Student: How does a binder grip an exposed strand edge, where backbone groups need hydrogen-bond partners and greasy side chains sit among charged ones? That is the problem on this asparagine synthase from an Acidobacteriota bacterium.

The target sequence is: MCGIFGIVARRGRVSPALLEKSTRSLAHRGPDDSGMAIIDNGAEPYQIGLAHTRLSIIDLSPLGHQPMHDASTGNWIVFNGEIYNYRELRGELVSAGIEFKSQSDTEVMLAAYRVWGEGFLLRLRGMFAFGLWDARQKRLLLVRDPMGIKPLYYYQASDNFLFASEVRTLLQTDMVPRKIDATGALSYLTFGSVGRSTCSSARACGHVGERFRQGPRILEHHPIFFKSIEEG

The starting minibinder, 80 residues long, is: MKFIYINMAKDEKDLREKFKEVLKQQFGDDKELIKFYEDRVPFKKGSEGEIDNIVSYEIRPGDKDNPYVLTVTITDKPKR

A model of the two together, with the target as the first chain:
Amino acid sequence: MCGIFGIVARRGRVSPALLEKSTRSLAHRGPDDSGMAIIDNGAEPYQIGLAHTRLSIIDLSPLGHQPMHDASTGNWIVFNGEIYNYRELRGELVSAGIEFKSQSDTEVMLAAYRVWGEGFLLRLRGMFAFGLWDARQKRLLLVRDPMGIKPLYYYQASDNFLFASEVRTLLQTDMVPRKIDATGALSYLTFGSVGRSTCSSARACGHVGERFRQGPRILEHHPIFFKSIEEG
Amino acid sequence: MKFIYINMAKDEKDLREKFKEVLKQQFGDDKELIKFYEDRVPFKKGSEGEIDNIVSYEIRPGDKDNPYVLTVTITDKPKR
């Protein structure tokens, strides 16, 4: 059982204390391993914060520790799930000349994205929710498996974009209204289990409509292209 | 470019392992380099330091389940 959290601070700093608090909010799933990272990309106005927790009942390989960094691309991932065909994908990637440093399925995800771009999503078989920061394109991808088995919630505040495995983790940031008087805002917080969201589709990515039930559910967030929106 | 790694740790042994994991993830399994940095950290609560212009650290008190919070900052220099 794992938990993920992330924040894109469009024009500010990611607070280490916020990441620590979010990690503790997720630690009831398993307090035995956690990690956090802040990506400060120099002259860019934004920062990315990522956090991950996992239960220690299963072997805690150090090379599977998350957030995981692909140093060759600058990409980062926080991943909750199980990829049933990761060994097959690994074999294809090795045949394409990729060298792996670990046995982790998470490393396979990063390598697959590096080689196949978004096309790697069509190759995945499993239960998953993840956030992937693409450093070259300067965007965050949020992805859920087609069945929506693993939870993933998100919220776009004024200067911060947030995602987490649990709604409670988002609420404790004090960046999300606790009483939701707009149907769209509530859909953001609970969207991970339903097919369609009227607010999230309109703000951060193209509308997925009813047809996203046939493939992975994807949301893109571009901090550079995000304008200041007076929506509160 | 700067990468800030934050890890909670249960004891000094775990703290040392988390520090080495950050270095391995960032620099690969360069045992001499990892030992160079490891030897320069006291691994005590309340300590902090800039080992060189690339690696710095801070070790703070955590909570009862994880008494240590390790921050490792890696400053990536422009390549030649």
């Amino acid at each position: 059982m794992c938990g993920i959290f992330g924040i894109v601070a469009r024009r500010g700093r990611v607070s280490p204390a916020l990441l620590e608090k979010s990690t503790r909010s997720l630690a009831h799933r398993g307090p035995d391993d956690s990690g956090m990272a802040i990506i400060d990309n120099g002259a860019e106005p934004y920062q990315i914060g990522l956090a991950h927790t996992r239960l220690s009942i299963i072997d805690l390989s150090p090379l599977g520790h998350q957030p995981m960094h692909d140093a060759s691309t600058g990409n980062w991932i926080v991943f909750n799930g199980e990829i049933y065909n990761y060994r097959e994908l690994r074999g294809e990637l090795v045949s394409a000349g990729i060298e792996f440093k670990s046995q982790s399925d998470t490393e396979v995800m990063l390598a697959a994205y590096r080689v196949w771009g978004e096309g790697f999503l069509l190759r995945l078989r499993g239960m998953f929710a993840f956030g992937l920061w693409d450093a070259r394109q300067k965007r965050l991808l949020l992805v859920r498996d087609p069945m929506g088995i693993k939870p993933l919630y998100y919220y776009q505040a004024s200067d911060n974009f947030l995602f987490a495995s649990e709604v409670r983790t988002l609420l404790q940031t004090d960046m999300v209204p606790r009483k939701i008087d707009a149907t769209g805002a509530l859909s953001y917080l609970t969207f991970g289990s339903v097919g369609r969201s009227t607010c999230s589709s309109a703000r951060a990515c193209g509308h997925v409509g009813e047809r996203f039930r046939q493939g992975p559910r994807i949301l893109e967030h571009h901090p550079i292209f995000f304008k200041s929106i007076e929506e509160g | 470019m700067k990468f800030i790694y934050i890890n909670m740790a249960k004891d000094e042994k775990d703290l040392r392992e988390k520090f080495k994991e950050v270095l391995k993830q960032q620099f690969g399994d360069d045992k001499e380099l990892i030992k160079f940095y490891e030897d320069r950290v006291p691994f005590k609560k309340g300590s902090e330091g800039e080992i060189d212009n690339i690696v710095s650290y801070e070790i703070r008190p955590g909570d009862k389940d994880n008494p240590y919070v390790l921050t490792v900052t890696i400053t990536d220099k422009p390549k030649r």

Tutor: All structures and binding effects here are computed, and none is measured. The binder's first strand pairs with the target's strand from Met36 to Asp40, and its first helix lies near the target's His65. Each trial mutates the best design so far.

Student: The first trial combines Lys2Leu, Tyr5Phe and Ile6Leu. Lys2 pairs its backbone with the target's Asp40, Tyr5 leans on Trp76, and Ile6 pairs with Met36 while touching it and Pro16. Would predicted binding get stronger?

Tutor: No, it would weaken, and no reliable placement emerges. Leucine may suit the strand less than isoleucine, but any of these mutations could be responsible.

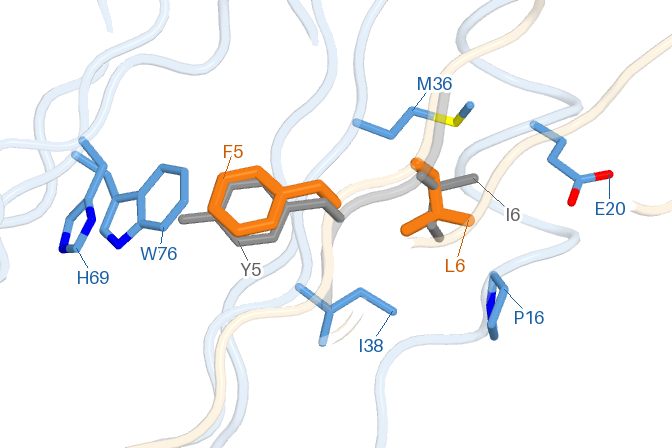
Ile6Leu and Tyr5Phe near the target's Pro16, Met36 and Trp76, with old side chains gray, new ones orange and target residues blue. Throughout, dashed lines are the polar contacts of just the one model drawn; the discussion ignores those that don't recur across predictions.

Student: Next come Ile4Met, Ile6Leu and Lys10Asp. Ile4 pairs with and rests against the target's Ile38, while Lys10, in a loop, grazes Pro31 and Asp32. Tell me plainly whether they help or harm predicted binding.

Tutor: They harm it, leaving the pose uncertain. Losing two beta-branched strand residues might matter, as might putting an acid near the target's Asp32.

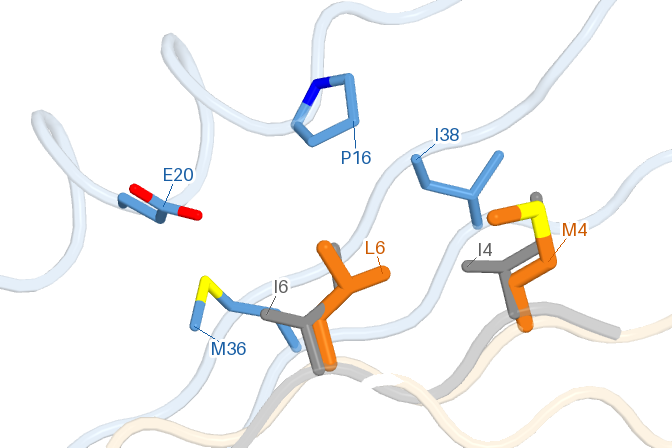
Ile6Leu and Ile4Met beside the target's Pro16, Met36 and Ile38.

Student: Take Lys2Glu and Ile6Ala on the pairing strand, with Arg40Lys in the second helix, where the arginine has no lasting target contact. Does this variant retain less predicted affinity?

Tutor: Yes, less, with no dependable pose. Glutamate could repel the target's Asp40 and alanine could leave a gap, but their effects are entangled.

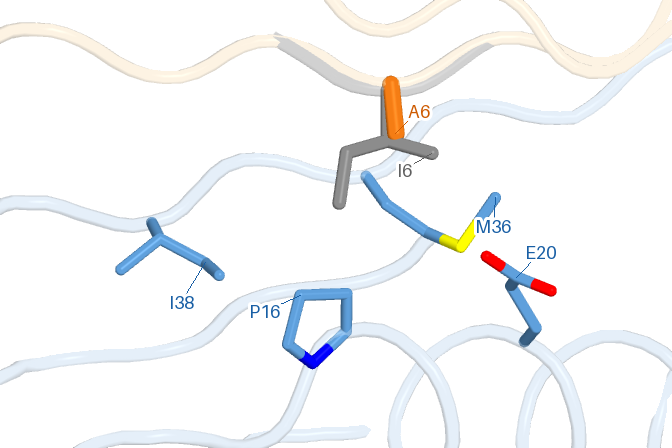
Ile6Ala, overlaid on the earlier pose, near the target's Pro16 and Met36.

Student: With Ile6Ala alone, trimming the side chain against the target's Pro16 and Met36, would modelled binding strengthen?

Tutor: No, it would weaken, and the placement is doubtful. A methyl group probably cannot cover that hydrophobic patch.

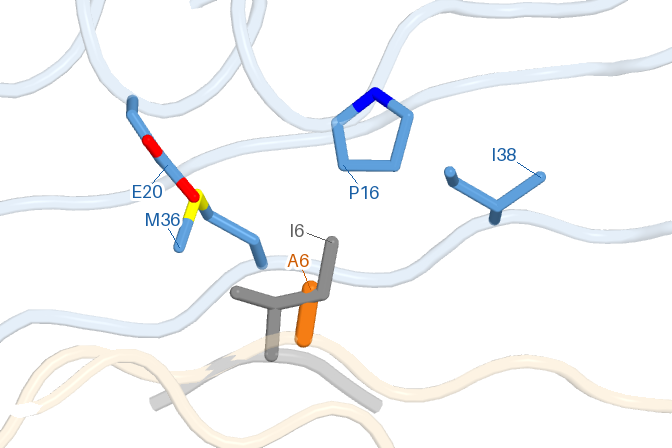
Ile6Ala beside the target's Pro16, Met36 and Ile38.

Student: Now Phe3Asp, Ile6Val and Gln25His. Phe3 nestles against the target's Ile39, His69 and Trp76, and Gln25, in the first helix, skims His65, His69 and their neighbours. Help or harm?

Tutor: Harm, by prediction, with no settled pose. Swapping a ring for a charge on that largely nonpolar surface looks costly, though this trial cannot isolate it.

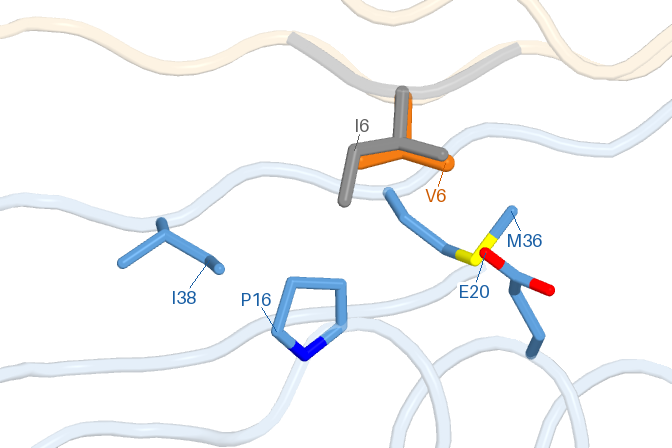
Ile6Val, overlaid on the earlier pose, near the target's Pro16 and Met36.

Student: What of Met8Phe, Gln26Ala and Arg60Gln? Met8 touches the target's Glu20, Thr23 and Met36, Gln26 brushes His69, and Arg60, on the third strand, forms a salt bridge with Glu20. Is less affinity expected?

Tutor: Yes, and the arrangement is unresolved. Glutamine lacks the bridge's charge, and a rigid ring may fit worse than flexible methionine.

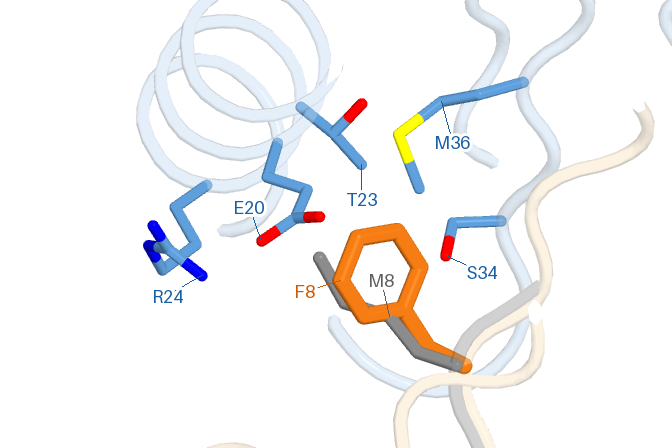
Met8Phe, overlaid on the earlier pose, near the target's Glu20, Thr23 and Met36.

Student: If the binder carried only Gln25Val, changing that light contact around the target's His65 and His69, would predicted binding improve?

Tutor: No, it would weaken, without a trustworthy pose. Such faint contacts explain little, though valine favors helices less and has no side-chain hydrogen bonds to offer.

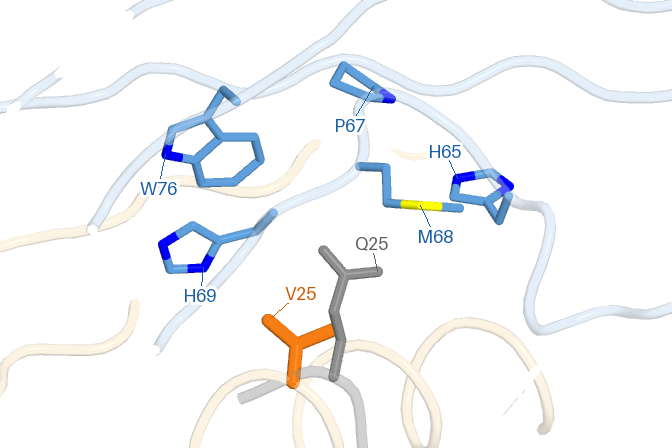
Gln25Val near the target's His65, Pro67 and His69.

Student: Lys2Gly removes the side chain lying against the target's Asp40. Does that help or harm?

Tutor: It harms computed binding, and the docking is uncertain. Glycine can still hydrogen-bond through its backbone, but its flexibility probably loosens the strand.

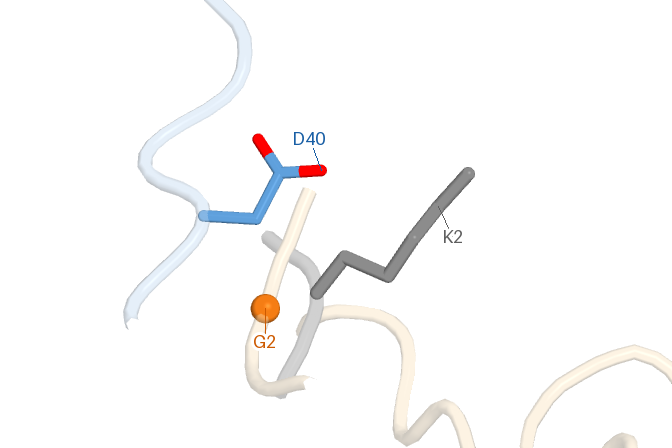
Lys2Gly beside the target's Asp40.

Student: Arg60Met changes the salt-bridge partner of the target's Glu20. Does it retain less predicted affinity?

Tutor: Yes, and no convincing pose appears. Methionine is long but neutral, like the earlier glutamine, so the positive charge likely matters.

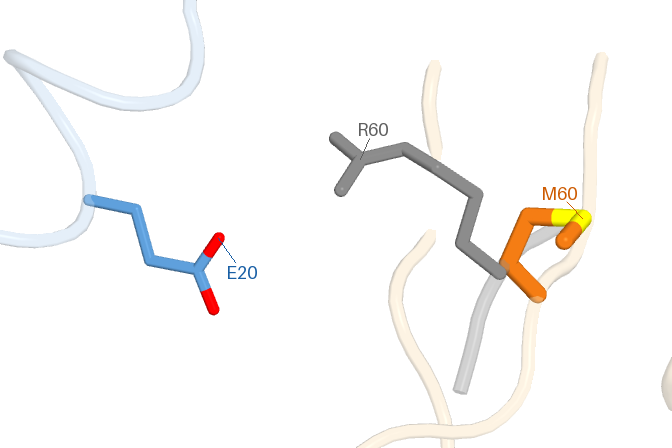
Arg60Met beside the target's Glu20.

Student: Would Ile6Gly, removing the side chain against the target's Pro16 and Met36, strengthen modelled binding?

Tutor: No, it would weaken it, leaving the binder poorly placed. Glycine presumably sacrifices both hydrophobic cover and strand stiffness.

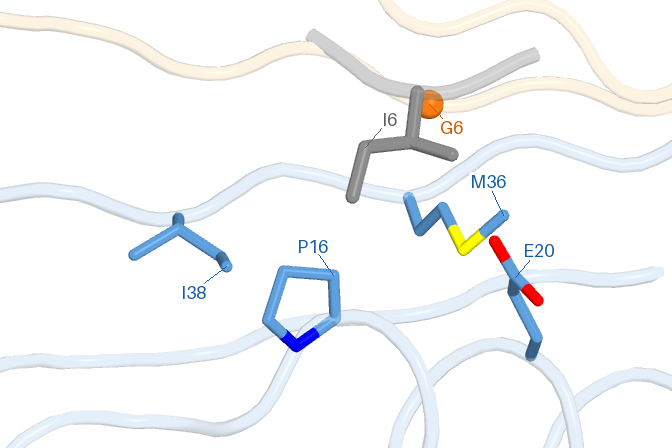
Ile6Gly near the target's Pro16, Met36 and Ile38.

Student: Ile4Thr alters the residue that pairs with and rests against the target's Ile38. Plainly, help or harm?

Tutor: It helps predicted binding and is carried forward. Thr4 keeps the backbone hydrogen bonding but loses the side-chain contact. Threonine is also beta-branched, which may preserve the strand, but the contacts don't explain the gain.

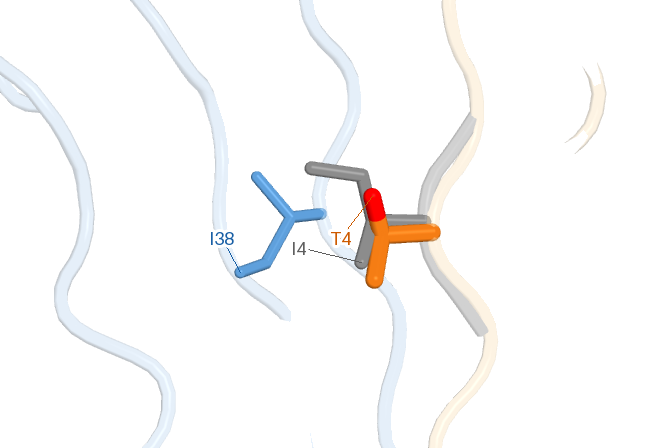
Ile4Thr beside the target's Ile38.

Student: With Thr4 in place, Ile6Val shortens the side chain on the target's Pro16 and Met36 by one carbon. Is less affinity predicted?

Tutor: Yes, far less, with no reliable pose. Valine keeps the branching, so isoleucine's reach and shape seem important, consistent with alanine and glycine.

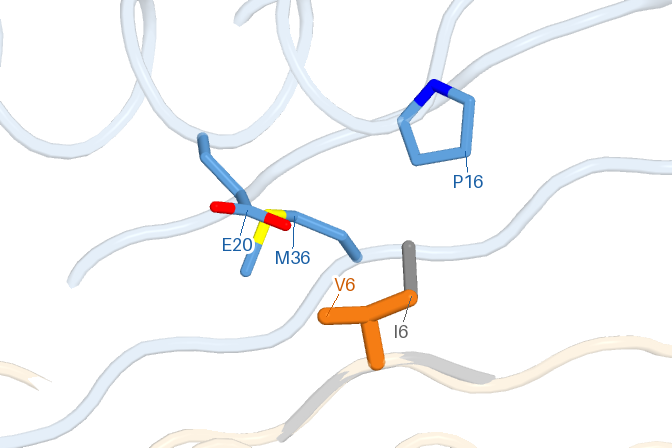
Ile6Val, overlaid on the earlier pose, near the target's Pro16, Glu20 and Met36.

Student: Lys18, in the first helix, forms a salt bridge with the target's Asp33 and lies against His65. Would Lys18His make predicted binding stronger?

Tutor: No, weaker, and the pose becomes doubtful. Histidine is shorter and mostly neutral, so it probably cannot sustain the bridge.

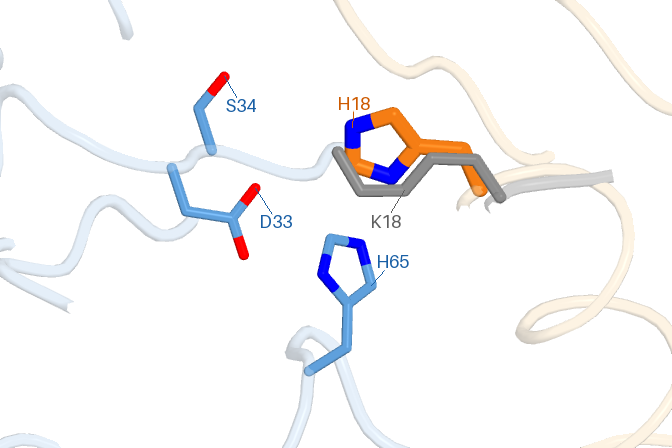
Lys18His near the target's Asp33, Ser34 and His65.

Student: Val69, on the fourth strand, only grazes the target's Glu20. Does Val69Leu help or harm?

Tutor: It harms computed binding, with no clear placement. That marginal contact doesn't explain it; leucine may disturb the binder's own sheet.

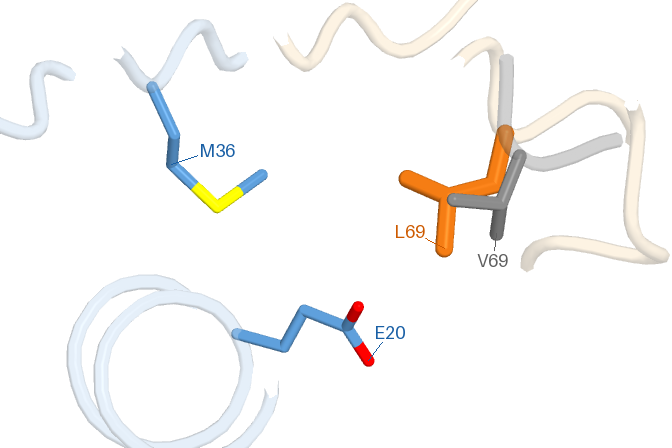
Val69Leu near the target's Glu20 and Met36.

Student: Phe3Tyr adds a hydroxyl to the ring against the target's Ile39, His69 and Trp76. Does it retain less predicted affinity?

Tutor: No, it holds far more, and joins Thr4 in the best design so far. The ring keeps the same partners, and the binder's Met1 now touches the target's Asp40. The hydroxyl may suit the patch's polar rim, but no new hydrogen bond accounts for so large a gain.

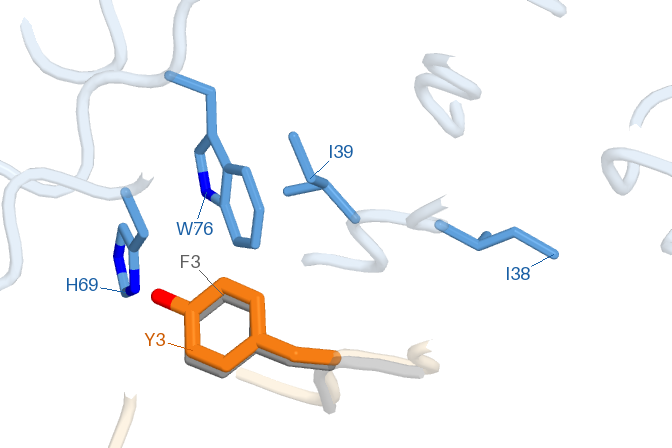
Phe3Tyr among the target's Ile39, His69 and Trp76.

Student: Glu21, in the first helix, brushes the target's Pro62 and His65. Would Glu21Asp strengthen modelled binding?

Tutor: No, it would stay about the same, so glutamate remains. Aspartate makes no lasting contact, suggesting that the original touch contributes little.

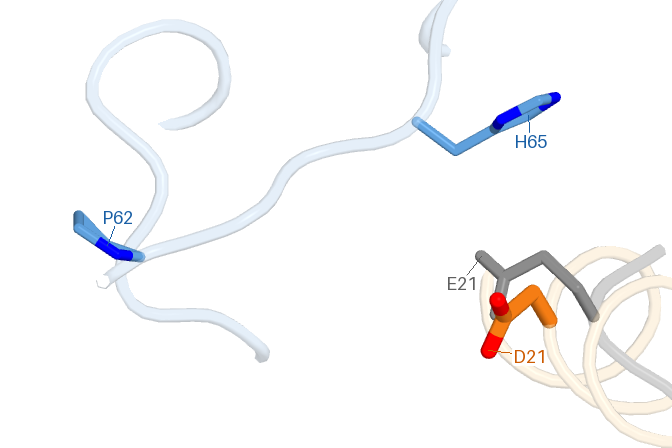
Glu21Asp near the target's Pro62 and His65.

Student: Now Glu21Ile, at that same spot, comes with Glu32Lys in the second helix and Asn53Asp in a loop, neither position steadily touching the target. Help or harm?

Tutor: They help predicted binding, and all are kept. Ile21 settles against the target's Pro62 and His65, while Lys32 and Asp53 still make no steady contact. The binder's Lys24 now meets the target's Leu63, and Gln25 hydrogen-bonds to the backbone of His65. A nonpolar side chain plausibly seats the helix better, but no variant isolates its share.

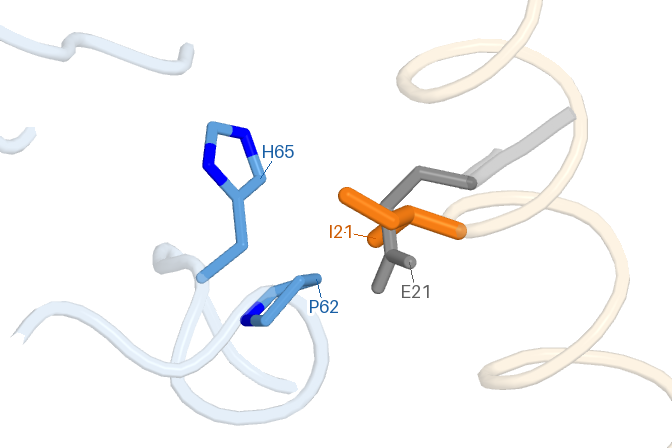
Glu21Ile beside the target's Pro62 and His65.

Student: Which design is best overall?

Tutor: That last one, carrying Phe3Tyr, Ile4Thr, Glu21Ile, Glu32Lys and Asn53Asp. It is predicted to bind far better than the start, with a confidently modelled interface.

Its sequence is: MKYTYINMAKDEKDLREKFKIVLKQQFGDDKKLIKFYEDRVPFKKGSEGEIDDIVSYEIRPGDKDNPYVLTVTITDKPKR

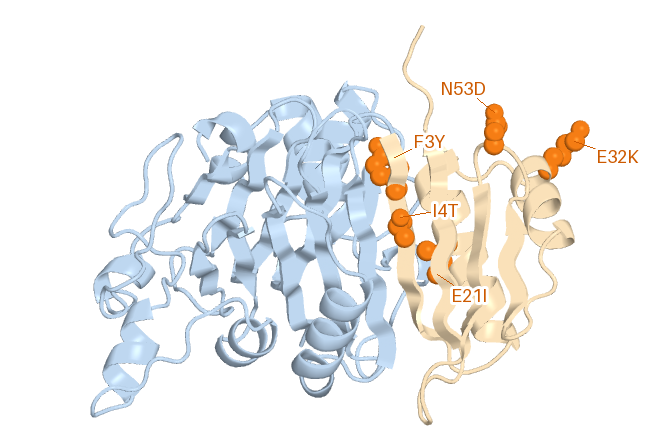
The final complex, with the target pale blue, the binder pale orange and side chains that differ from the start as orange spheres.

Student: So what does this target want from a binder?

Tutor: The predictions favor a strand whose positions 2, 4 and 6 pair with the target's Asp40, Ile38 and Met36. They favor isoleucine at 6 over the target's Pro16 and Met36, tyrosine at 3 against Ile39, His69 and Trp76, and threonine at 4. The binder's Tyr5 and Met8 extend this surface, though neither is tested alone.

Around the strand, they favor the binder's positive Lys18 and Arg60 facing the target's Asp33 and Glu20, and polar Gln25 near His65 and His69. More tentatively, they favor a nonpolar residue at 21 against the target's Pro62.

They disfavor shrinking the binder's Ile6, putting glycine in the pairing strand, or removing the charge at 18 or 60. Even where contact looks marginal, valine at 25 and leucine at 69 are best avoided.